Designing a minibinder against pyrrolidone-carboxylate peptidase

A lone cysteine marked the site on our target, pyrrolidone-carboxylate peptidase, amid aromatic side chains and loops bearing several acids. The binder was a 91-residue miniprotein, and each trial applied mutations to the best design so far, the incumbent. All the structures and binding effects here came from computation, not measurement.

The target sequence was: MTKILLTGFEPFLDYKLNPTMQIVENLDGEKIENYHIIGRILSVDFQQSAEQLKRHIEEIEPQIIISLGLAGGRFKITPERIAINIKDGEPDNNGYSPVDESIQEEGADAYLTNLPIRHMINRLQEEGYPAEISNTAGTYLCNNIMYEGLVYAQQHEGVRAGFIHIPASFELAIQHGKIPGWHIRDLIAAVKLCIEETVRAGNH

The starting binder was: GVAEDLIEIIDLLKKYYKKSPRYKMLKNLRKWAKKYANNDENLRRVLRVLAILARFADPNDPDVKKAKKIIERVKKYLFGDDDDYFNDFII

Modelled complex:
Amino acid sequence: MTKILLTGFEPFLDYKLNPTMQIVENLDGEKIENYHIIGRILSVDFQQSAEQLKRHIEEIEPQIIISLGLAGGRFKITPERIAINIKDGEPDNNGYSPVDESIQEEGADAYLTNLPIRHMINRLQEEGYPAEISNTAGTYLCNNIMYEGLVYAQQHEGVRAGFIHIPASFELAIQHGKIPGWHIRDLIAAVKLCIEETVRAGNH
Amino acid sequence: GVAEDLIEIIDLLKKYYKKSPRYKMLKNLRKWAKKYANNDENLRRVLRVLAILARFADPNDPDVKKAKKIIERVKKYLFGDDDDYFNDFII
Repeated sequence: MTKILLTGFEPFLDYKLNPTMQIVENLDGEKIENYHIIGRILSVDFQQSAEQLKRHIEEIEPQIIISLGLAGGRFKITPERIAINIKDGEPDNNGYSPVDESIQEEGADAYLTNLPIRHMINRLQEEGYPAEISNTAGTYLCNNIMYEGLVYAQQHEGVRAGFIHIPASFELAIQHGKIPGWHIRDLIAAVKLCIEETVRAGNH
Repeated sequence: GVAEDLIEIIDLLKKYYKKSPRYKMLKNLRKWAKKYANNDENLRRVLRVLAILARFADPNDPDVKKAKKIIERVKKYLFGDDDDYFNDFII
């Protein structure tokens, strides 16, 4: 049985929810063709999230790794093209705020995703969902997790990995007060379409 | 200066959050704010986090009220009138 590891994040600070957590929990256990989705939630913590991801990968040995993160200011679904070997971002939930630190001291400067991100955005746009390819996942937790997933993919032939940033849900947008939101059902549907495109592209 | 104002905000919120997991987070944040006191981008990042913590704290607590006043003064200094930049967040 072929496995998809789908990850999301716990809420940032005192926000009550993170829509990636809701999406992952909704899709956990679903089957798409001969693949089944195994959902996992990561801490908003640089060290713990990287350790959790590595442990989940060891346990699951997935063929596909798709990680989700919140981009509260974006209104489009944005699959990410590239992860770079840098931590430089806001304080995480443990108060750690890295500045120009390497993710892996002797690692490659960058990795391109091998997810079918062009097919994802084409399918999303056909279904009426705003989408575009992003050329920067930033240098915070999302880029860190994307980089680590791609390190695994580089070491294991046939493994595909990457990251998708999503807009806020309406519930989060209401709590924040100043960002756009989507209905959570639309976010779930959009992410499922991205997973479907990844499964369909599996022979390339 | 600005770094000293951020430290004052942190210390007020540490008092409020003394029995919360946020206490340890604020201790670590205090260390990082001192370490990068000359980096305006880092100071902006710290202020955004402090503003979130203060926003969800009890608005009637006197330490929270004082922290919010300092936050508003420092926000004008670091962000000017750019509320959109101040309120953006990505994980």

1. W32F+F86L+I90E made the binder stickier toward the target, by prediction. In helix 2, Phe32 traded target Tyr96 for Ser97 and Val99, while the loop backbone at Leu86 hydrogen-bonded to target His176. On the binder's strand, Glu90 left target His165, kept Ala71 and paired with Arg74. Any of the three could have helped, and all were carried forward.

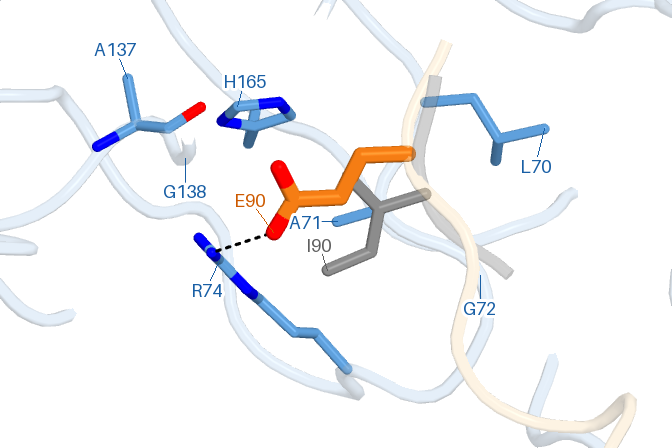
I90E near target Ala71, Arg74 and His165, with the old side chain gray, the new one orange and target residues blue. The close-ups each come from a single predicted structure, whose polar contacts are dashed; some don't hold up in repeat predictions, and the text doesn't count them.

2. The predicted effect of K24L+R45N+D88S on binding was strongly negative. Binder Arg45, in helix 3, had lain along target Asp88, Gly89 and Glu90. The short, neutral asparagine lost the salt bridge to target Asp88, and binder Arg48 lost its own to target Glu90. The other mutated positions only grazed the target, so lost charge pairing seemed the likeliest cause.

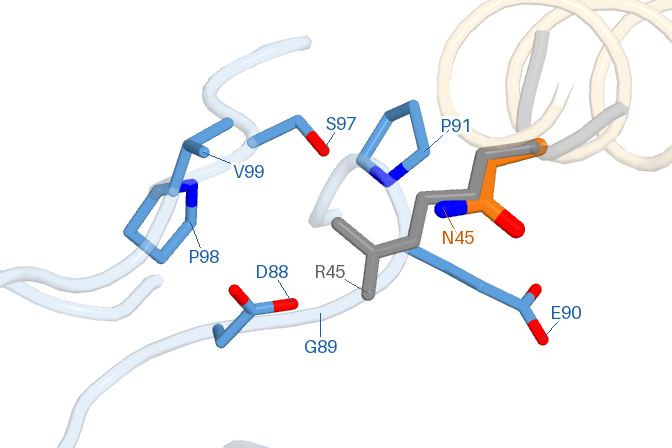
R45N beside target Asp88, Gly89 and Glu90.

3. Against the incumbent, M25A was predicted to give a better binder, and it was kept. In helix 2, methionine had touched target Leu13, Asn93, Asn94 and Gly95, whereas alanine reached only Asn94. Yet binder Arg45 gained hydrogen bonds to target Ser97 and the Pro98 backbone. Perhaps removing bulk let the helices settle more comfortably.

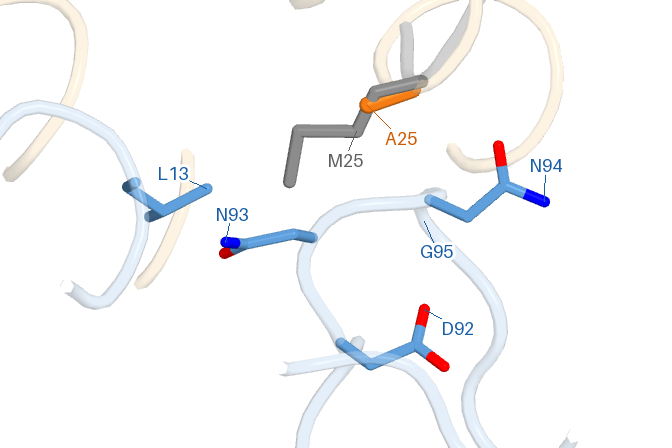
M25A beside target Leu13, Asn93, Asn94 and Gly95.

4. R55K+F89I appeared to have little effect on modelled binding, and the incumbent stayed. In helix 3, Lys55 kept a hydrogen bond to the backbone of target Gln175 but let go of His176. On the strand, Ile89 exchanged target Leu70 and Ile179 for Tyr15 while preserving the backbone pairing with Gly72, which may have mattered more than the ring.

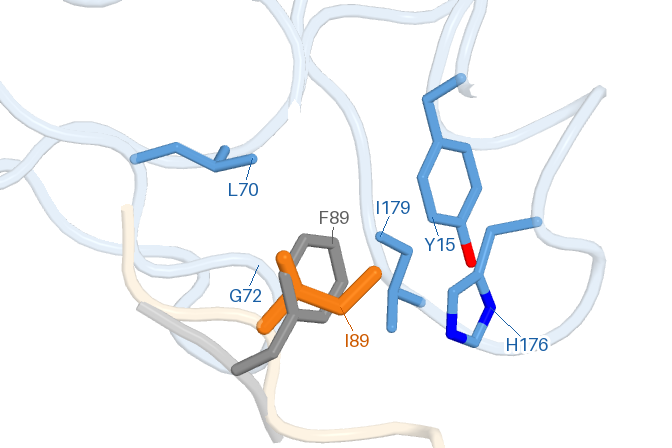
F89I among target Tyr15, Leu70, Gly72 and His176.

5. Applied to the incumbent, R55K+D88T+F89I was computed to be roughly binding-neutral and was not adopted. Lys55 now reached the backbones of both target Gln175 and His176, as arginine had. Ile89 rested against target Phe12 and Tyr15, still paired with Gly72, and the binder's loop position 88 remained peripheral.

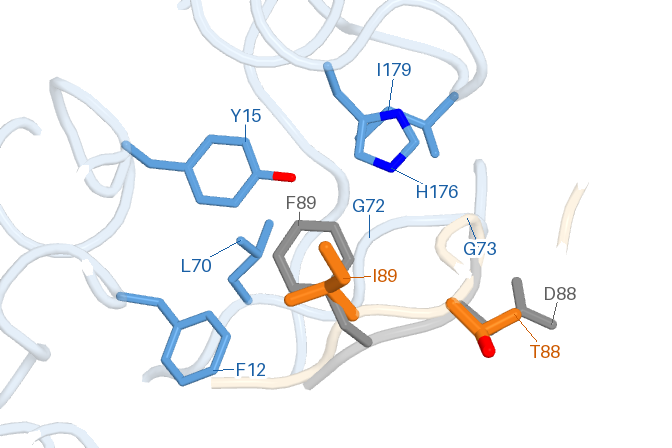
F89I+D88T near target Phe12, Tyr15, Gly72 and Gly73.

6. Next to the incumbent, the L29M+F32E+D84G variant was predicted to bind worse. Met29 still met target Pro91, but Glu32 gave up the ring's contacts with target Ser97 and Val99, and Gly84 erased a salt bridge from the binder's loop to target Lys178. Either loss could have hurt, since a carboxylate is a poor partner for valine and glycine offers no charge.

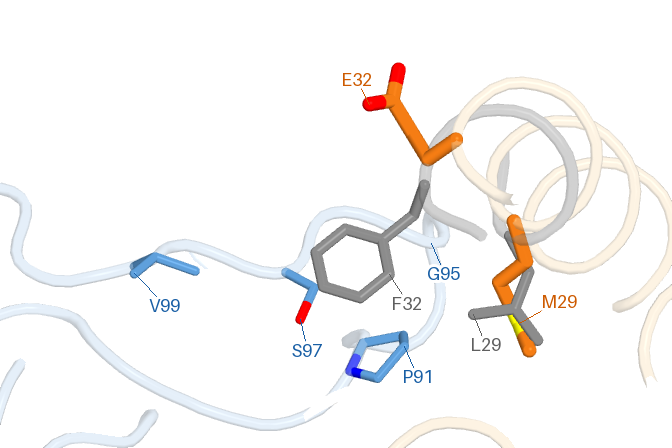
L29M+F32E near target Pro91, Ser97 and Val99.

7. F56N+D88T rendered the binder far less sticky in the model. Phe56, in helix 3, had covered target Asp14, Tyr15 and Gln175, which asparagine scarcely reached, and binder Arg22 lost hold of target Leu13. Because D88T had been tolerated in trial 5, suspicion fell on the missing aromatic surface.

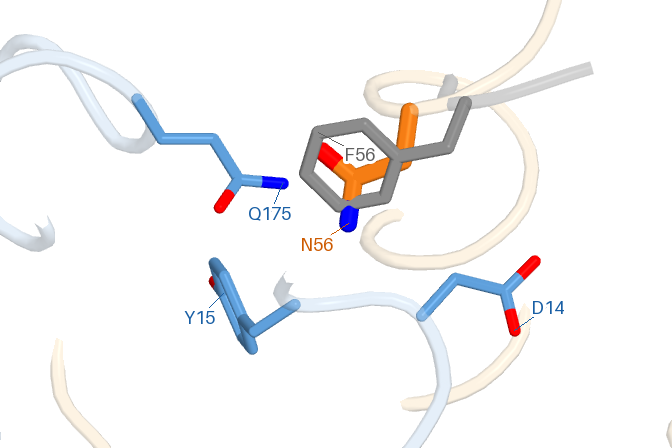
F56N beside target Asp14, Tyr15 and Gln175.

8. The computed effect of R45K+R48K on binding was about neutral, so the arginines stayed. The two lysines preserved the salt bridges to target Asp88 and Glu90, although position 45 lost its hydrogen bonds to target Gly89, Ser97 and Pro98. Positive charge was apparently the main requirement opposite this acidic loop.

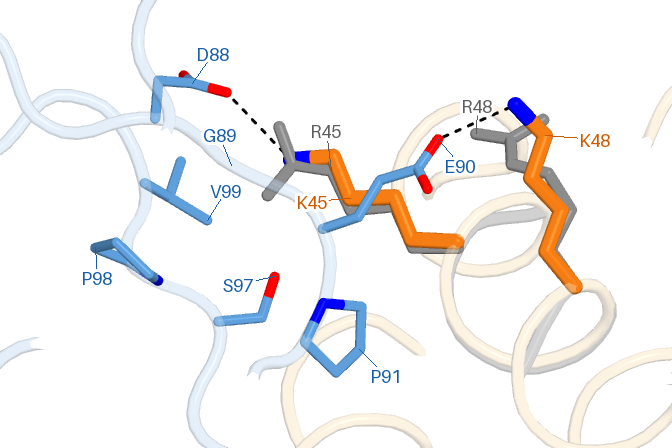
R45K+R48K facing target Asp88, Gly89 and Glu90.

9. Against the incumbent, L86H was predicted to leave binding essentially unchanged, and it was set aside. Leu86 had bonded to target His176 through its backbone, whereas histidine leaned on target His176 and Tyr15 and hydrogen-bonded to the latter. Losses elsewhere, including binder Arg55's bond to target His176, may have offset this.

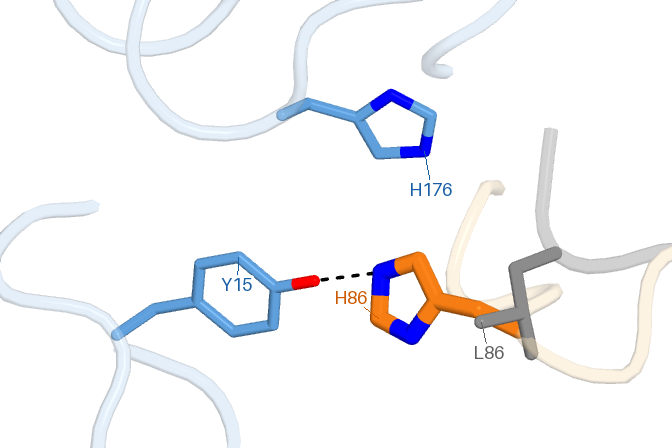
L86H beside target Tyr15 and His176.

10. F56Y+N87I+I91L appeared to impair modelled binding. Tyr56 kept the ring's contacts and added a hydrogen bond to target Gln175, while Ile87 added target Ile179 to its contact with Lys178. At the binder's terminus, Leu91 kept target Phe12 but swapped Phe9 and Val44 for Leu70 and Tyr140. Leucine's different branching may have fitted this hydrophobic pocket less well, though it was not tested alone.

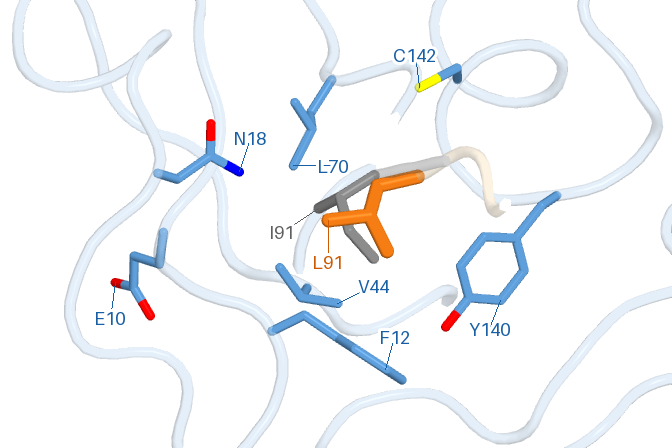
I91L among target Phe12, Val44, Leu70 and Tyr140.

11. Applied to the incumbent, L29M+R55M+N87D was close to binding-neutral in the prediction and was not kept. Met29 stayed on target Pro91. Met55 forfeited arginine's hydrogen bonds to target Gln175 and His176, while the backbone of binder Asp87 gained one to that histidine. The bonds from position 55 thus looked dispensable, or at least replaceable.

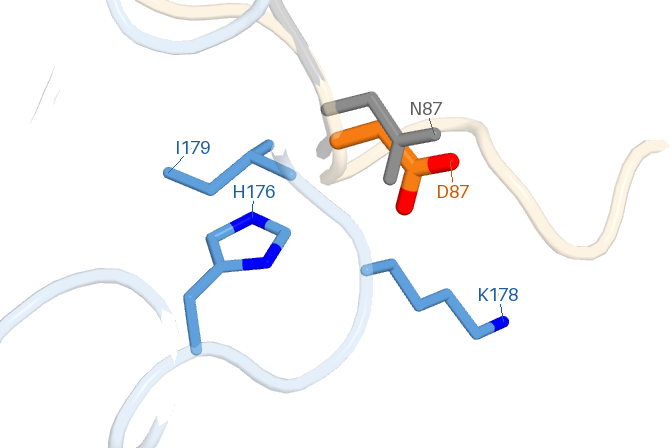
N87D near target His176, Lys178 and Ile179.

12. Next to the incumbent, the N42L+F89I variant was predicted to bind better, and it took over. In helix 3, Asn42 had only brushed target Val99, and leucine now rested against it, a natural nonpolar match. Ile89 met target Tyr15 and His176 and stayed paired with Gly72. Earlier combinations containing F89I had been neutral, which pointed toward Leu42 without isolating it.

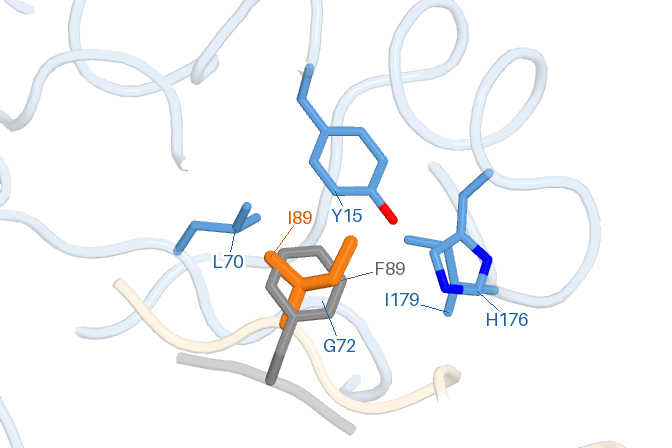
F89I near target Tyr15, Gly72, His176 and Ile179.

13. Y17N left the modelled binder about as sticky as before, and tyrosine was retained. From helix 1, Tyr17 had made only glancing contact with target Asp14, and asparagine had no lasting partner. There was probably little to lose at this edge of the interface.

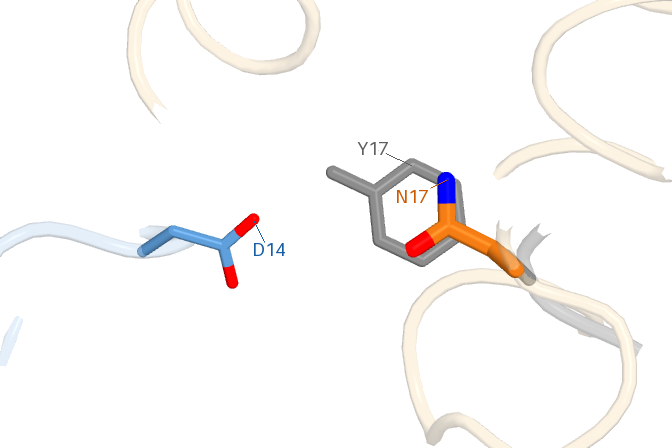
Y17N near target Asp14.

14. The predicted effect of Y36F+R45D+E90G on binding was strongly negative. In the incumbent, Tyr36 in helix 2 had touched target Val99, the strand's Glu90 had touched target Ala71, and Arg45 had gripped the acidic loop. The variant could not be placed reliably, so its contacts were unknown. Repulsion between binder Asp45 and the target's acids was a plausible contributor.

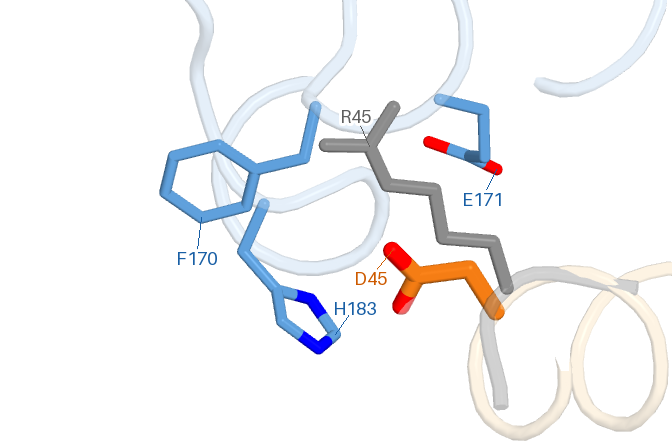
R45D, with the old binder laid onto the new pose, near target Phe170, Glu171 and His183.

15. Against the incumbent, L29Q+I91M was predicted to give a poorer binder. In helix 2, Gln29 kept target Pro91 and hydrogen-bonded to the Gly95 backbone. Met91 held target Phe12 and the backbone pairing with Leu70, but lost Phe9 and Val44, just as leucine had. That repetition suggested a preference for isoleucine's shape, although polar Gln29 or lost loop contacts with target Lys178 could have contributed.

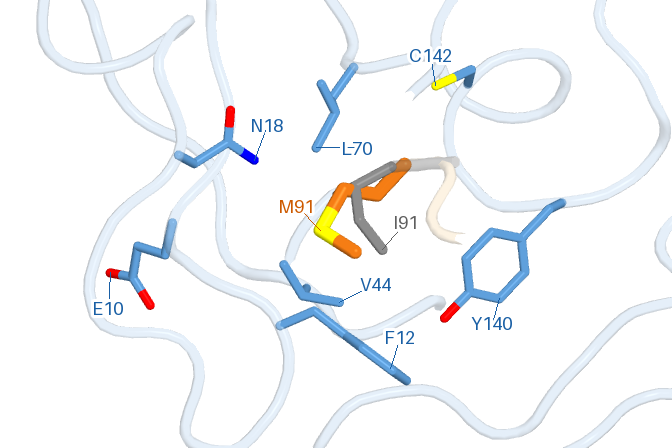
I91M among target Phe12, Val44, Leu70 and Cys142.

16. Y36L+L42Y+I52G appeared to impair modelled binding severely. Tyr42 still touched target Val99, but Leu36 no longer did, and Gly52 lost isoleucine's contact with target Leu13. Glycine may also have loosened helix 3. Two nonpolar patches were thinned together, so their shares of the damage could not be separated.

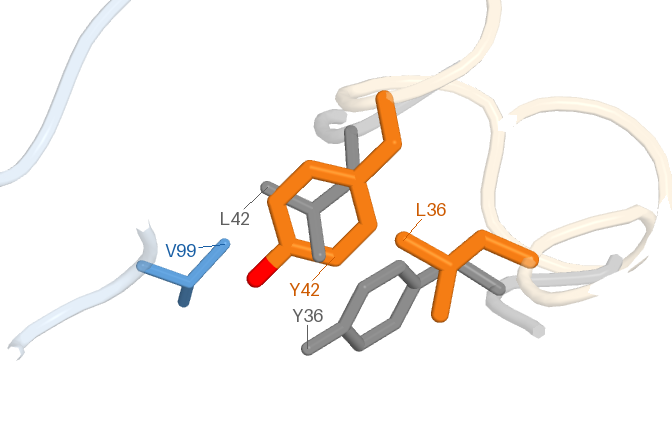
L42Y+Y36L around target Val99.

17. Applied to the incumbent, R22Q+L42H disfavored predicted binding. In helix 2, Arg22 had lain against target Leu13 and formed a salt bridge with Asp14. Glutamine lost that leucine and offered the aspartate a hydrogen bond without a charge. His42 still met target Val99, though as a more polar partner, so either mutation could have been responsible.

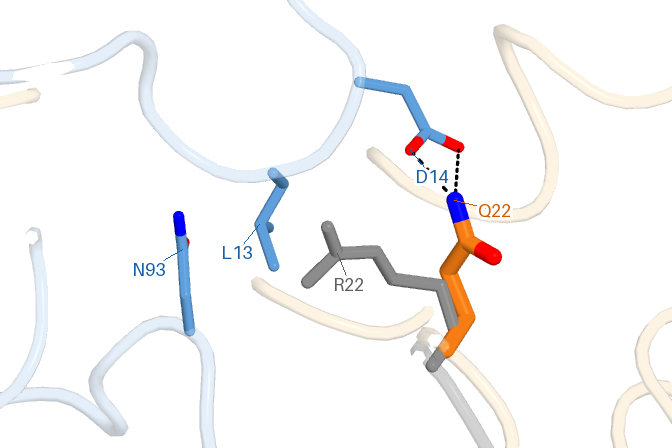
R22Q beside target Leu13, Asp14 and Asn93.

18. Next to the incumbent, the R45Y variant was predicted to bind far worse. Here position 45 was changed alone, and no trustworthy arrangement of the complex emerged. A bulky, neutral ring presumably could not replace arginine's salt bridge to target Asp88 or follow its path along the loop, consistent with lysine having been the only tolerated substitute.

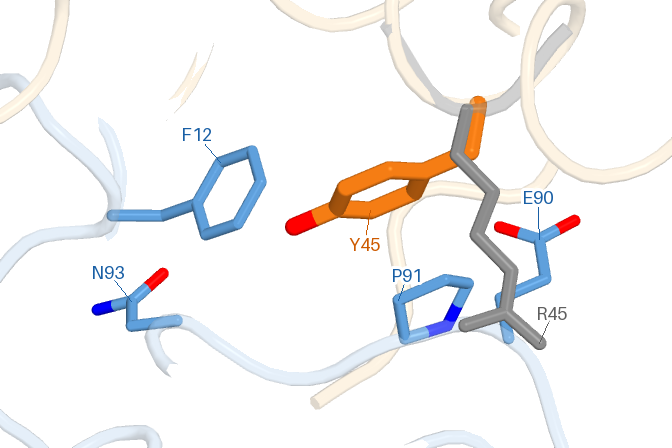
R45Y, with the old binder laid onto the new pose, near target Phe12, Glu90, Pro91 and Asn93.

19. R55K+E90I made the binder neither appreciably more nor less sticky in the prediction, and the incumbent stood. Lys55 kept a hydrogen bond to the backbone of target His176 but not Gln175. Ile90 touched target Ala71, as glutamate had, and regained His165. This return to the starting residue suggested that position 90 did not need a charge.

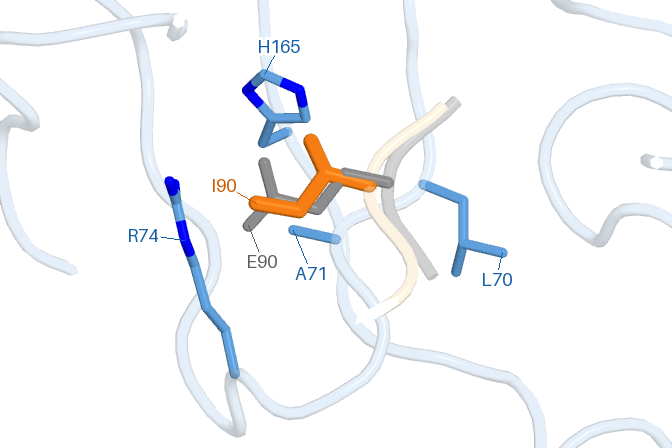
E90I near target Ala71, Arg74 and His165.

The best design overall was the one from trial 12. It carried M25A+W32F+N42L+F86L+F89I+I90E and was predicted to bind far better than the start, with a confidently modelled interface.

Its sequence was: GVAEDLIEIIDLLKKYYKKSPRYKALKNLRKFAKKYANNDELLRRVLRVLAILARFADPNDPDVKKAKKIIERVKKYLFGDDDDYLNDIEI

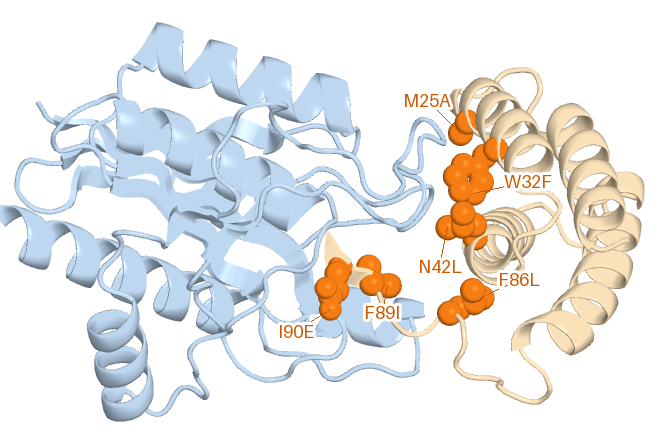
The whole final complex, with the target pale blue, the binder pale orange and side chains that differ from the start as orange spheres.

So what did this target want from a binder? Most clearly, the predictions favored a long, positive side chain at binder position 45, facing target Asp88. Positive residues at binder positions 48 and 22 complemented target Glu90 and Asp14, and a small alanine was preferred to methionine at binder position 25.

On the less direct evidence of combined mutations, they favored an aromatic ring at binder position 56 and isoleucine at 91, reaching target Phe9, Phe12 and Val44 from a strand paired with target Leu70 and Gly72. They also favored nonpolar cover, with binder Phe32, Tyr36 and Leu42 around target Val99 and binder Ile52 on target Leu13. Binder positions 17, 55, 86, 89 and 90 allowed some variety.

The choices to avoid, by these predictions, were a neutral or acidic residue at binder position 45 and, less certainly, a small polar residue at 56, an acid at 32, glycine at 52, loss of charge at 22, and leucine or methionine at 91.